The target is the molybdopterin synthase sulfur carrier subunit.

Target sequence: MRRISSDEAHGFPPDVWYMLEPNMKVTVRFFASHREATGCASYGADVPHGACAADVLSQLCETFPRLQPLAHNAAFAINQTQVAPASPLHDGDELAVLPPMAGG

Starting nanobody, numbered sequentially along the chain: QVQLVESGGGLVQAGGSLRLSCAASGFLSSDTLTRWYRQAPGKEREWVAAIDNSGGSTYYADSVKGRFTISRDNAKNTVYLQMNSLKPEDTAVYYCNVGDFIGGALPKRYWGQGTQVTVSA

Every structure and every effect on binding described here was computed rather than measured.

## Arg109 to Glu

In the binder's CDR3, Arg109 formed a salt bridge with target Asp55, hydrogen-bonded to Ser58 and lay against Trp17. Swapped into the starting baseline, Glu severely impaired predicted binding. No reliable pose emerged, probably because the mutation set one carboxylate against another.

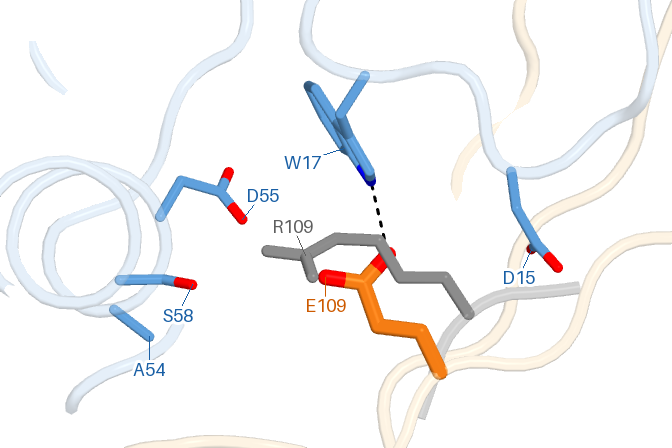
Arg109 (gray) to Glu (orange), with target Trp17, Asp55 and Ser58 in blue. In every panel, a dashed line is a polar contact in that particular model; the description keeps to bonds found in a majority of the models.

## Positions 59, 105, 109 and 110

This mutant combined Tyr59 to Val, Ala105 to Ser, Arg109 to Phe and Tyr110 to Asn. Tyr59 had touched target Pro88, while Ala105 met Ala74 and Phe76 and shared a backbone hydrogen bond with His72. Tyr110 had no steady partner. The mutant was predicted to bind far less tightly than the baseline. Its placement was uncertain, and the lost Arg109 salt bridge was only one suspect.

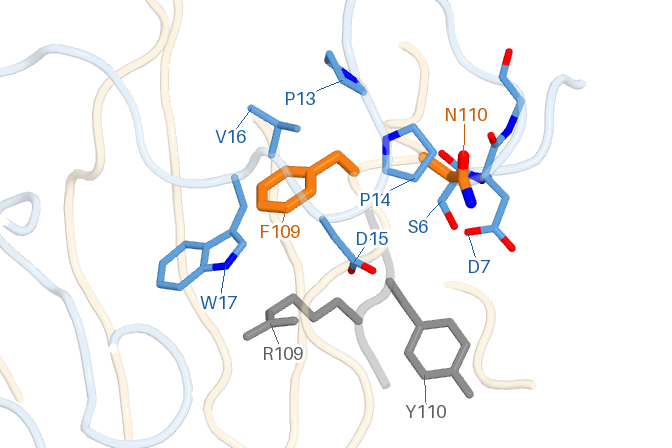
Arg109 to Phe and Tyr110 to Asn on the baseline pose, near target Asp15 and Trp17.

## Arg35 to Tyr, Phe101 to His

Arg35 bonded to target Asp55 and the Gly50 backbone, and Phe101 covered Ala54, Pro85 and Ala86. With both mutations, the modelled binder appeared to bind less tightly. It found no convincing pose, perhaps for want of the charge, the nonpolar ring or both.

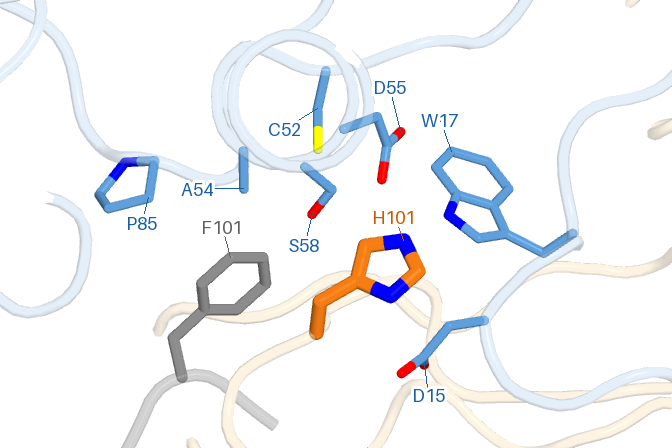
Phe101 to His on the baseline pose, near target Ala54 and Pro85.

## Lys108 to Asn

Lys108, in CDR3, made no lasting target contact. The prediction for Asn was improved binding, and this became the baseline. Asn108 had no steady partner either, but the pose shifted, bringing binder Leu106 against target Ser58 and binder Glu44 near the like-charged target Glu21. These contacts did not readily explain the gain.

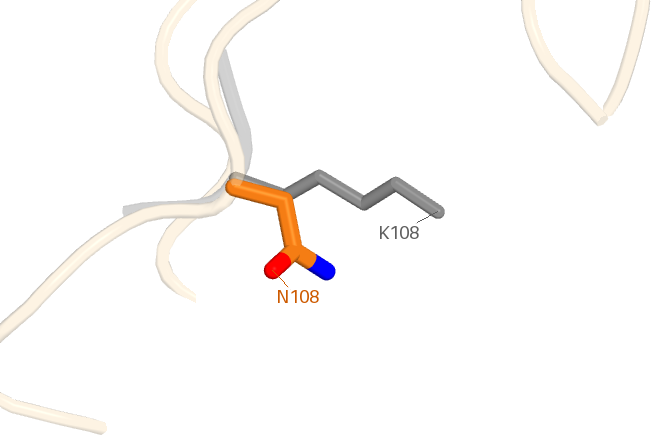
Lys108 to Asn, with no target residue close enough to draw.

## Positions 35, 104, 107 and 110

Arg35 to Asn came with Gly104 to Arg, Pro107 to Ile and Tyr110 to His. Gly104 had grazed target His72 and Pro85, and Pro107 had grazed Ala54. Predicted affinity fell sharply. No pose was dependable; losing the Arg35 salt bridge or reshaping CDR3 could have been responsible.

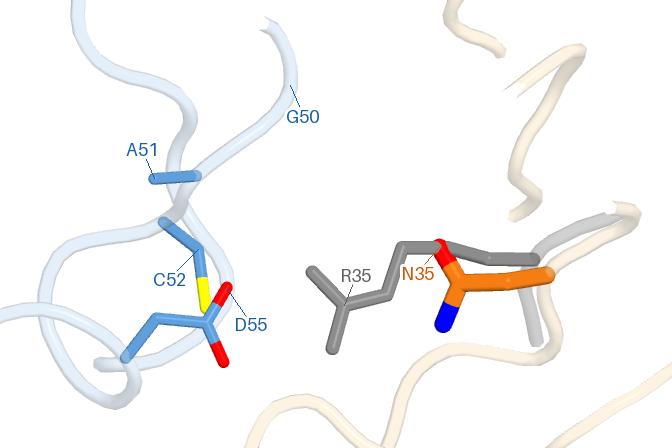
Arg35 to Asn on the baseline pose, near target Gly50 and Asp55.

## Leu106 to Val

Leu106 in CDR3 rested on target Leu57, Ser58 and Ala71. Placed in the baseline, Val greatly weakened computed binding. The binder had no clear placement, suggesting that in this background the shorter side chain could not replace leucine's packing.

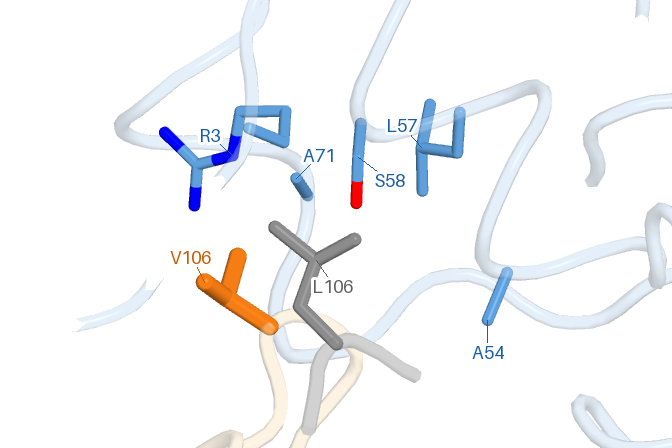
Leu106 to Val on the baseline pose, near target Leu57, Ser58 and Ala71.

## Asp52 to Phe, Arg109 to Glu

Asp52 in CDR2 only brushed target Ala86, while Arg109 still held Asp55 and Ser58. The prediction was that this mutant might well bind as tightly as the baseline. It sat differently, however, with Phe52 against target Phe31, Leu98 and Pro99, and Glu109 touching Ala102 and hydrogen-bonding to its backbone. The new contacts presumably offset those lost. Neither mutation was kept.

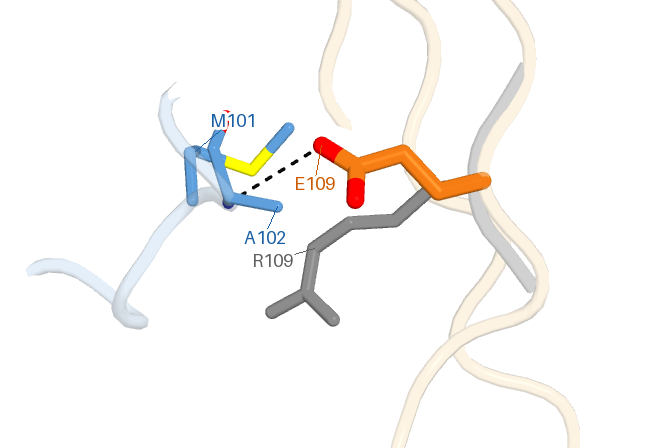
Arg109 to Glu near target Met101 and Ala102, with the baseline laid onto the mutant's pose.

## Leu106 to Ala, Arg109 to Ile

These CDR3 residues had supplied packing around target Leu57 and a salt bridge to Asp55, respectively. With both replaced, the binder appeared far weaker in the prediction. It could not be placed reliably, and either loss may have contributed.

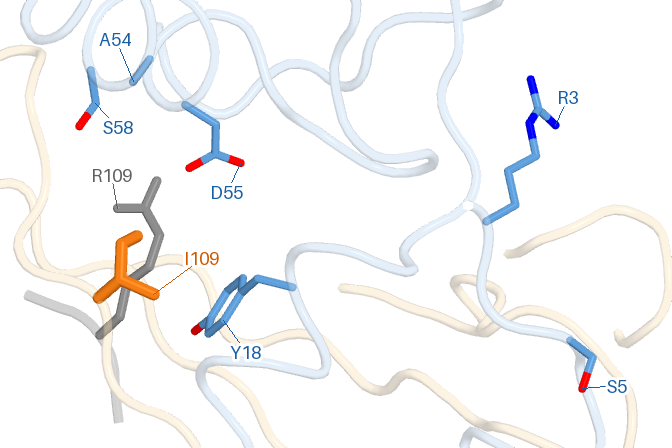
Arg109 to Ile, with target Ala54, Asp55 and Ser58.

## Asp52 to Asn

This mutation removed the charge from a binder residue that just reached target Ala86. The computed result was heavily impaired binding. There was no trustworthy pose, and so marginal a contact did not explain the drop.

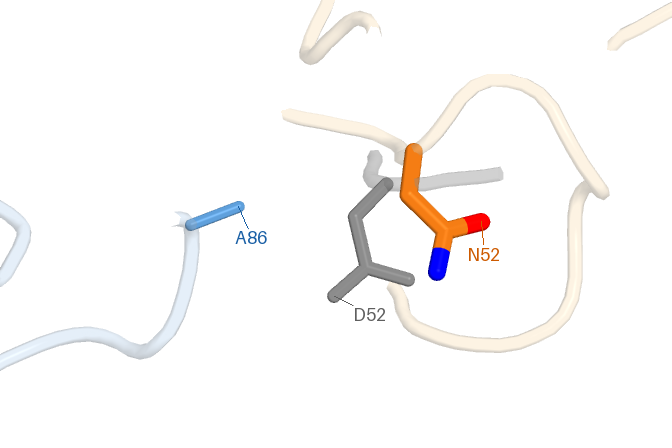
Asp52 to Asn on the baseline pose, beside target Ala86.

## Phe101 to Asn

The CDR3 ring of Phe101 lay across target Ala54, Pro85 and Ala86. With Asn, expected affinity dropped far below the baseline. No pose was well defined; a small polar amide probably made a poor cover for this nonpolar patch.

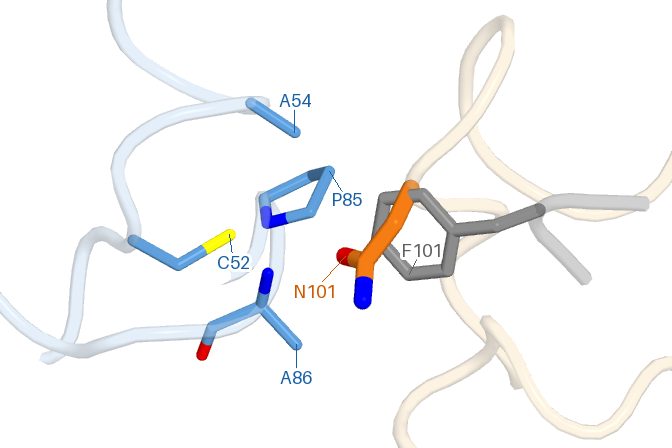
Phe101 to Asn on the baseline pose, near target Ala54, Pro85 and Ala86.

## Leu33 to Arg, Leu106 to Thr

Leu33 in CDR1 touched target Cys52 and Ala86, and Leu106 touched Leu57, Ser58 and Ala71. Introduced together, the mutations badly impaired modelled binding. The pose was unresolved, plausibly because two hydrophobic contact residues had become polar.

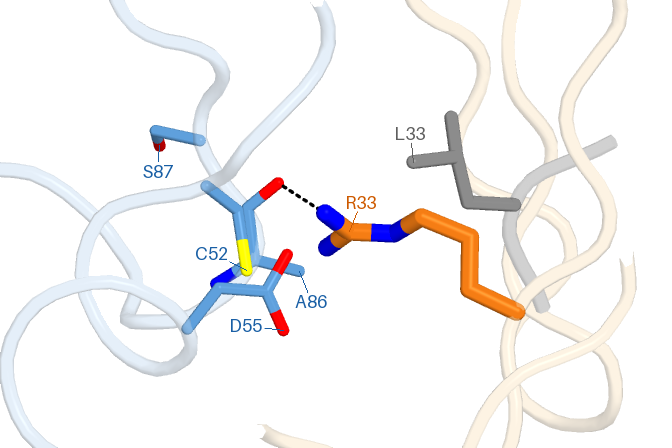
Leu33 to Arg, with target Cys52, Asp55 and Ala86.

## Positions 59, 104, 106 and 110

Tyr59 to Arg, Gly104 to Glu, Leu106 to Phe and Tyr110 to Ile altered, among others, the residues facing target Pro88, His72 and Leu57. This mutant was expected to bind much less tightly than the baseline. Without a credible pose, no single cause could be picked out.

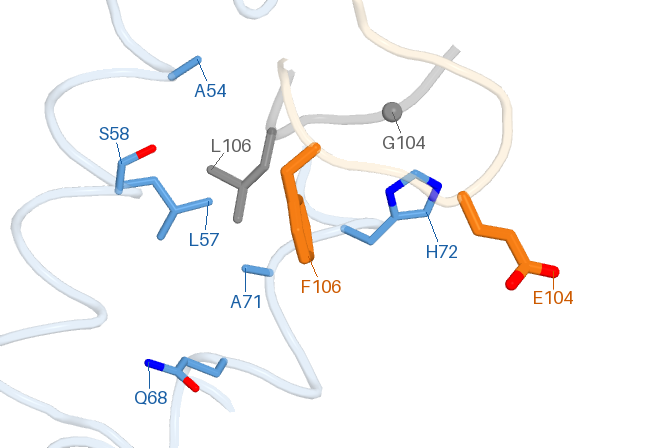
Leu106 to Phe and Gly104 to Glu on the baseline pose, near target Leu57, Ala71 and His72.

## Leu33 to Asn

Here the binder's contact with target Cys52 and Ala86 was changed alone. With Asn, predicted binding appeared far weaker. The complex was poorly defined, and since the two side chains are similar in size, lost hydrophobicity was the likely reason.

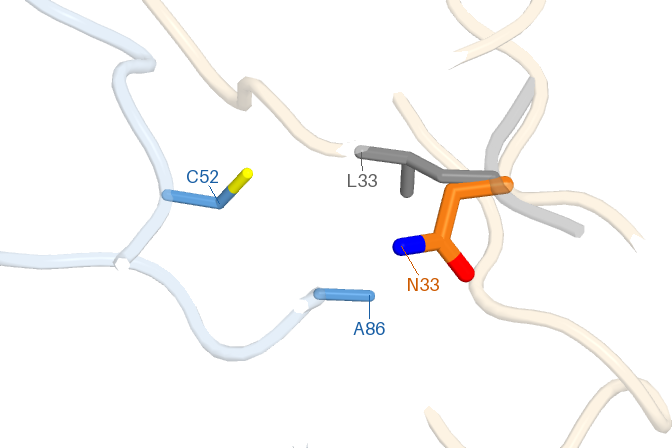
Leu33 to Asn on the baseline pose, near target Cys52 and Ala86.

## Leu33 to Phe, Arg35 to Gly

Between them, these CDR1 residues engaged target Gly50, Cys52, Asp55 and Ala86. The calculation returned greatly impaired binding. No firm pose was found. Glycine removed the arginine's polar bonds, so the result could not show whether Phe33 alone would fit.

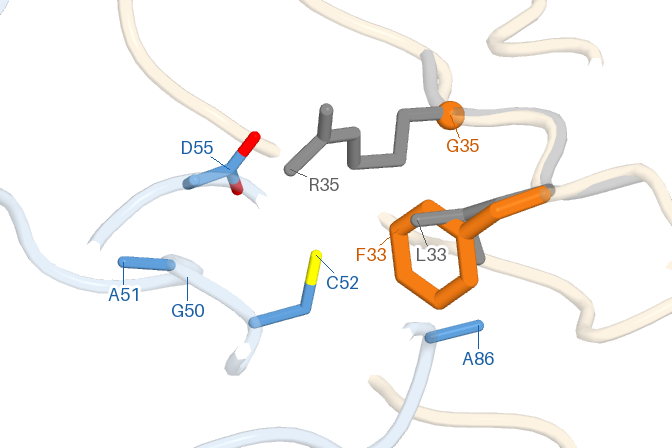
Leu33 to Phe and Arg35 to Gly on the baseline pose, near target Gly50, Cys52 and Asp55.

## Ser54 to Arg, Gly99 to Leu

Neither Ser54 in CDR2 nor Gly99 in CDR3 had a consistent target partner. Predicted affinity rose greatly, and both mutations joined Asn108 in the baseline. Arg54 remained without a partner, Leu99 lightly touched target Cys52 and Asp55, and a shift in pose settled binder Pro107 onto target Ala54. Leucine may have filled space or steadied CDR3, but neither mutation was tested alone.

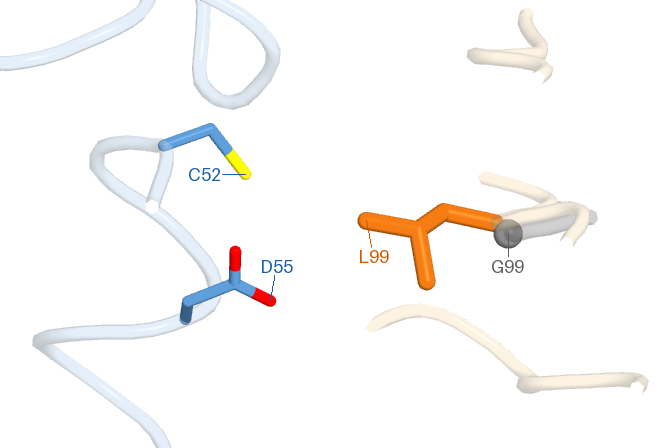
Gly99 to Leu, with target Cys52 and Asp55.

## Positions 52, 55, 59 and 106

The binder received Asp52 to Asn, Gly55 to Asp, Tyr59 to Gly and Leu106 to Val. Asp52 had skimmed target Ala86, Gly55 had no steady contact, Tyr59 met Pro88, and Leu106 met Leu57 and Ala71. Swapped into the baseline, the set boosted predicted binding and was kept.

In the shifted pose, Val106 lay against target Ala71 and His72, Asn52 still skimmed Ala86, and binder Asp55 and Gly59 had no stable partners. Framework Tyr37 gained target Leu20, while Arg109 lost its hydrogen bond to Ser58. Asn52 and Val106 had each been very damaging alone, so their effects probably depended on the surrounding sequence and pose.

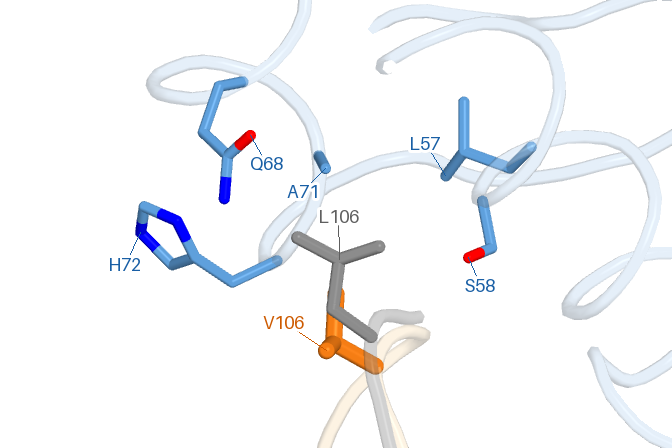
Leu106 to Val, with target Leu57, Ala71 and His72.

## What the target favors

This last mutant was the best overall, predicted to bind far better than the start through a confidently modelled interface. It carried Asn52, Arg54, Asp55, Gly59, Leu99, Val106 and Asn108.

Final sequence: QVQLVESGGGLVQAGGSLRLSCAASGFLSSDTLTRWYRQAPGKEREWVAAINNRDGSTGYADSVKGRFTISRDNAKNTVYLQMNSLKPEDTAVYYCNVLDFIGGAVPNRYWGQGTQVTVSA

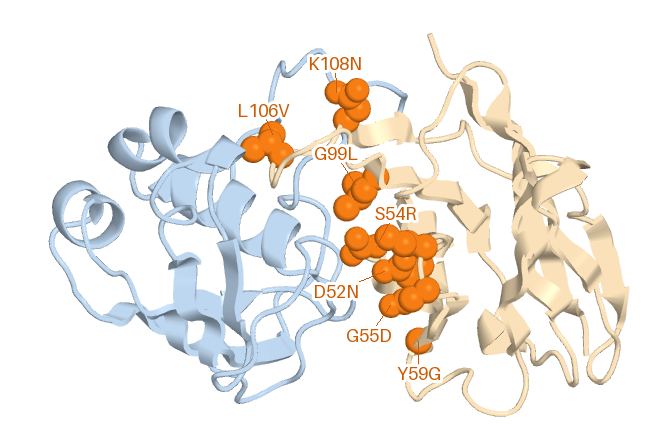
The final complex, with the target pale blue, the binder pale orange and the mutated side chains as orange spheres.

At this site, the predictions favored arginines at binder positions 35 and 109, both paired with target Asp55. They also favored hydrophobic side chains at 33 and 101: leucine on target Cys52 and Ala86, and phenylalanine over Ala54, Pro85 and Ala86. Single mutations supported the choices at 33, 101 and 109, whereas Arg35 was changed only in combinations.

Around that core, the best model placed the small Ala105 against target Ala74, Phe76 and Pro85, its backbone bonded to His72. Position 106 suited an aliphatic residue near target Ala71, leucine or valine according to context, and Pro107 rested on target Ala54. From the framework, Tyr37 and Arg45 met target Leu20, and Trp47 covered His49 and Gly50.

The predictions argued against an acid facing target Asp55 and against small polar residues at 33 or 101. Every predicted gain left positions 33, 35, 101 and 109 intact and mostly changed residues with little or no direct contact.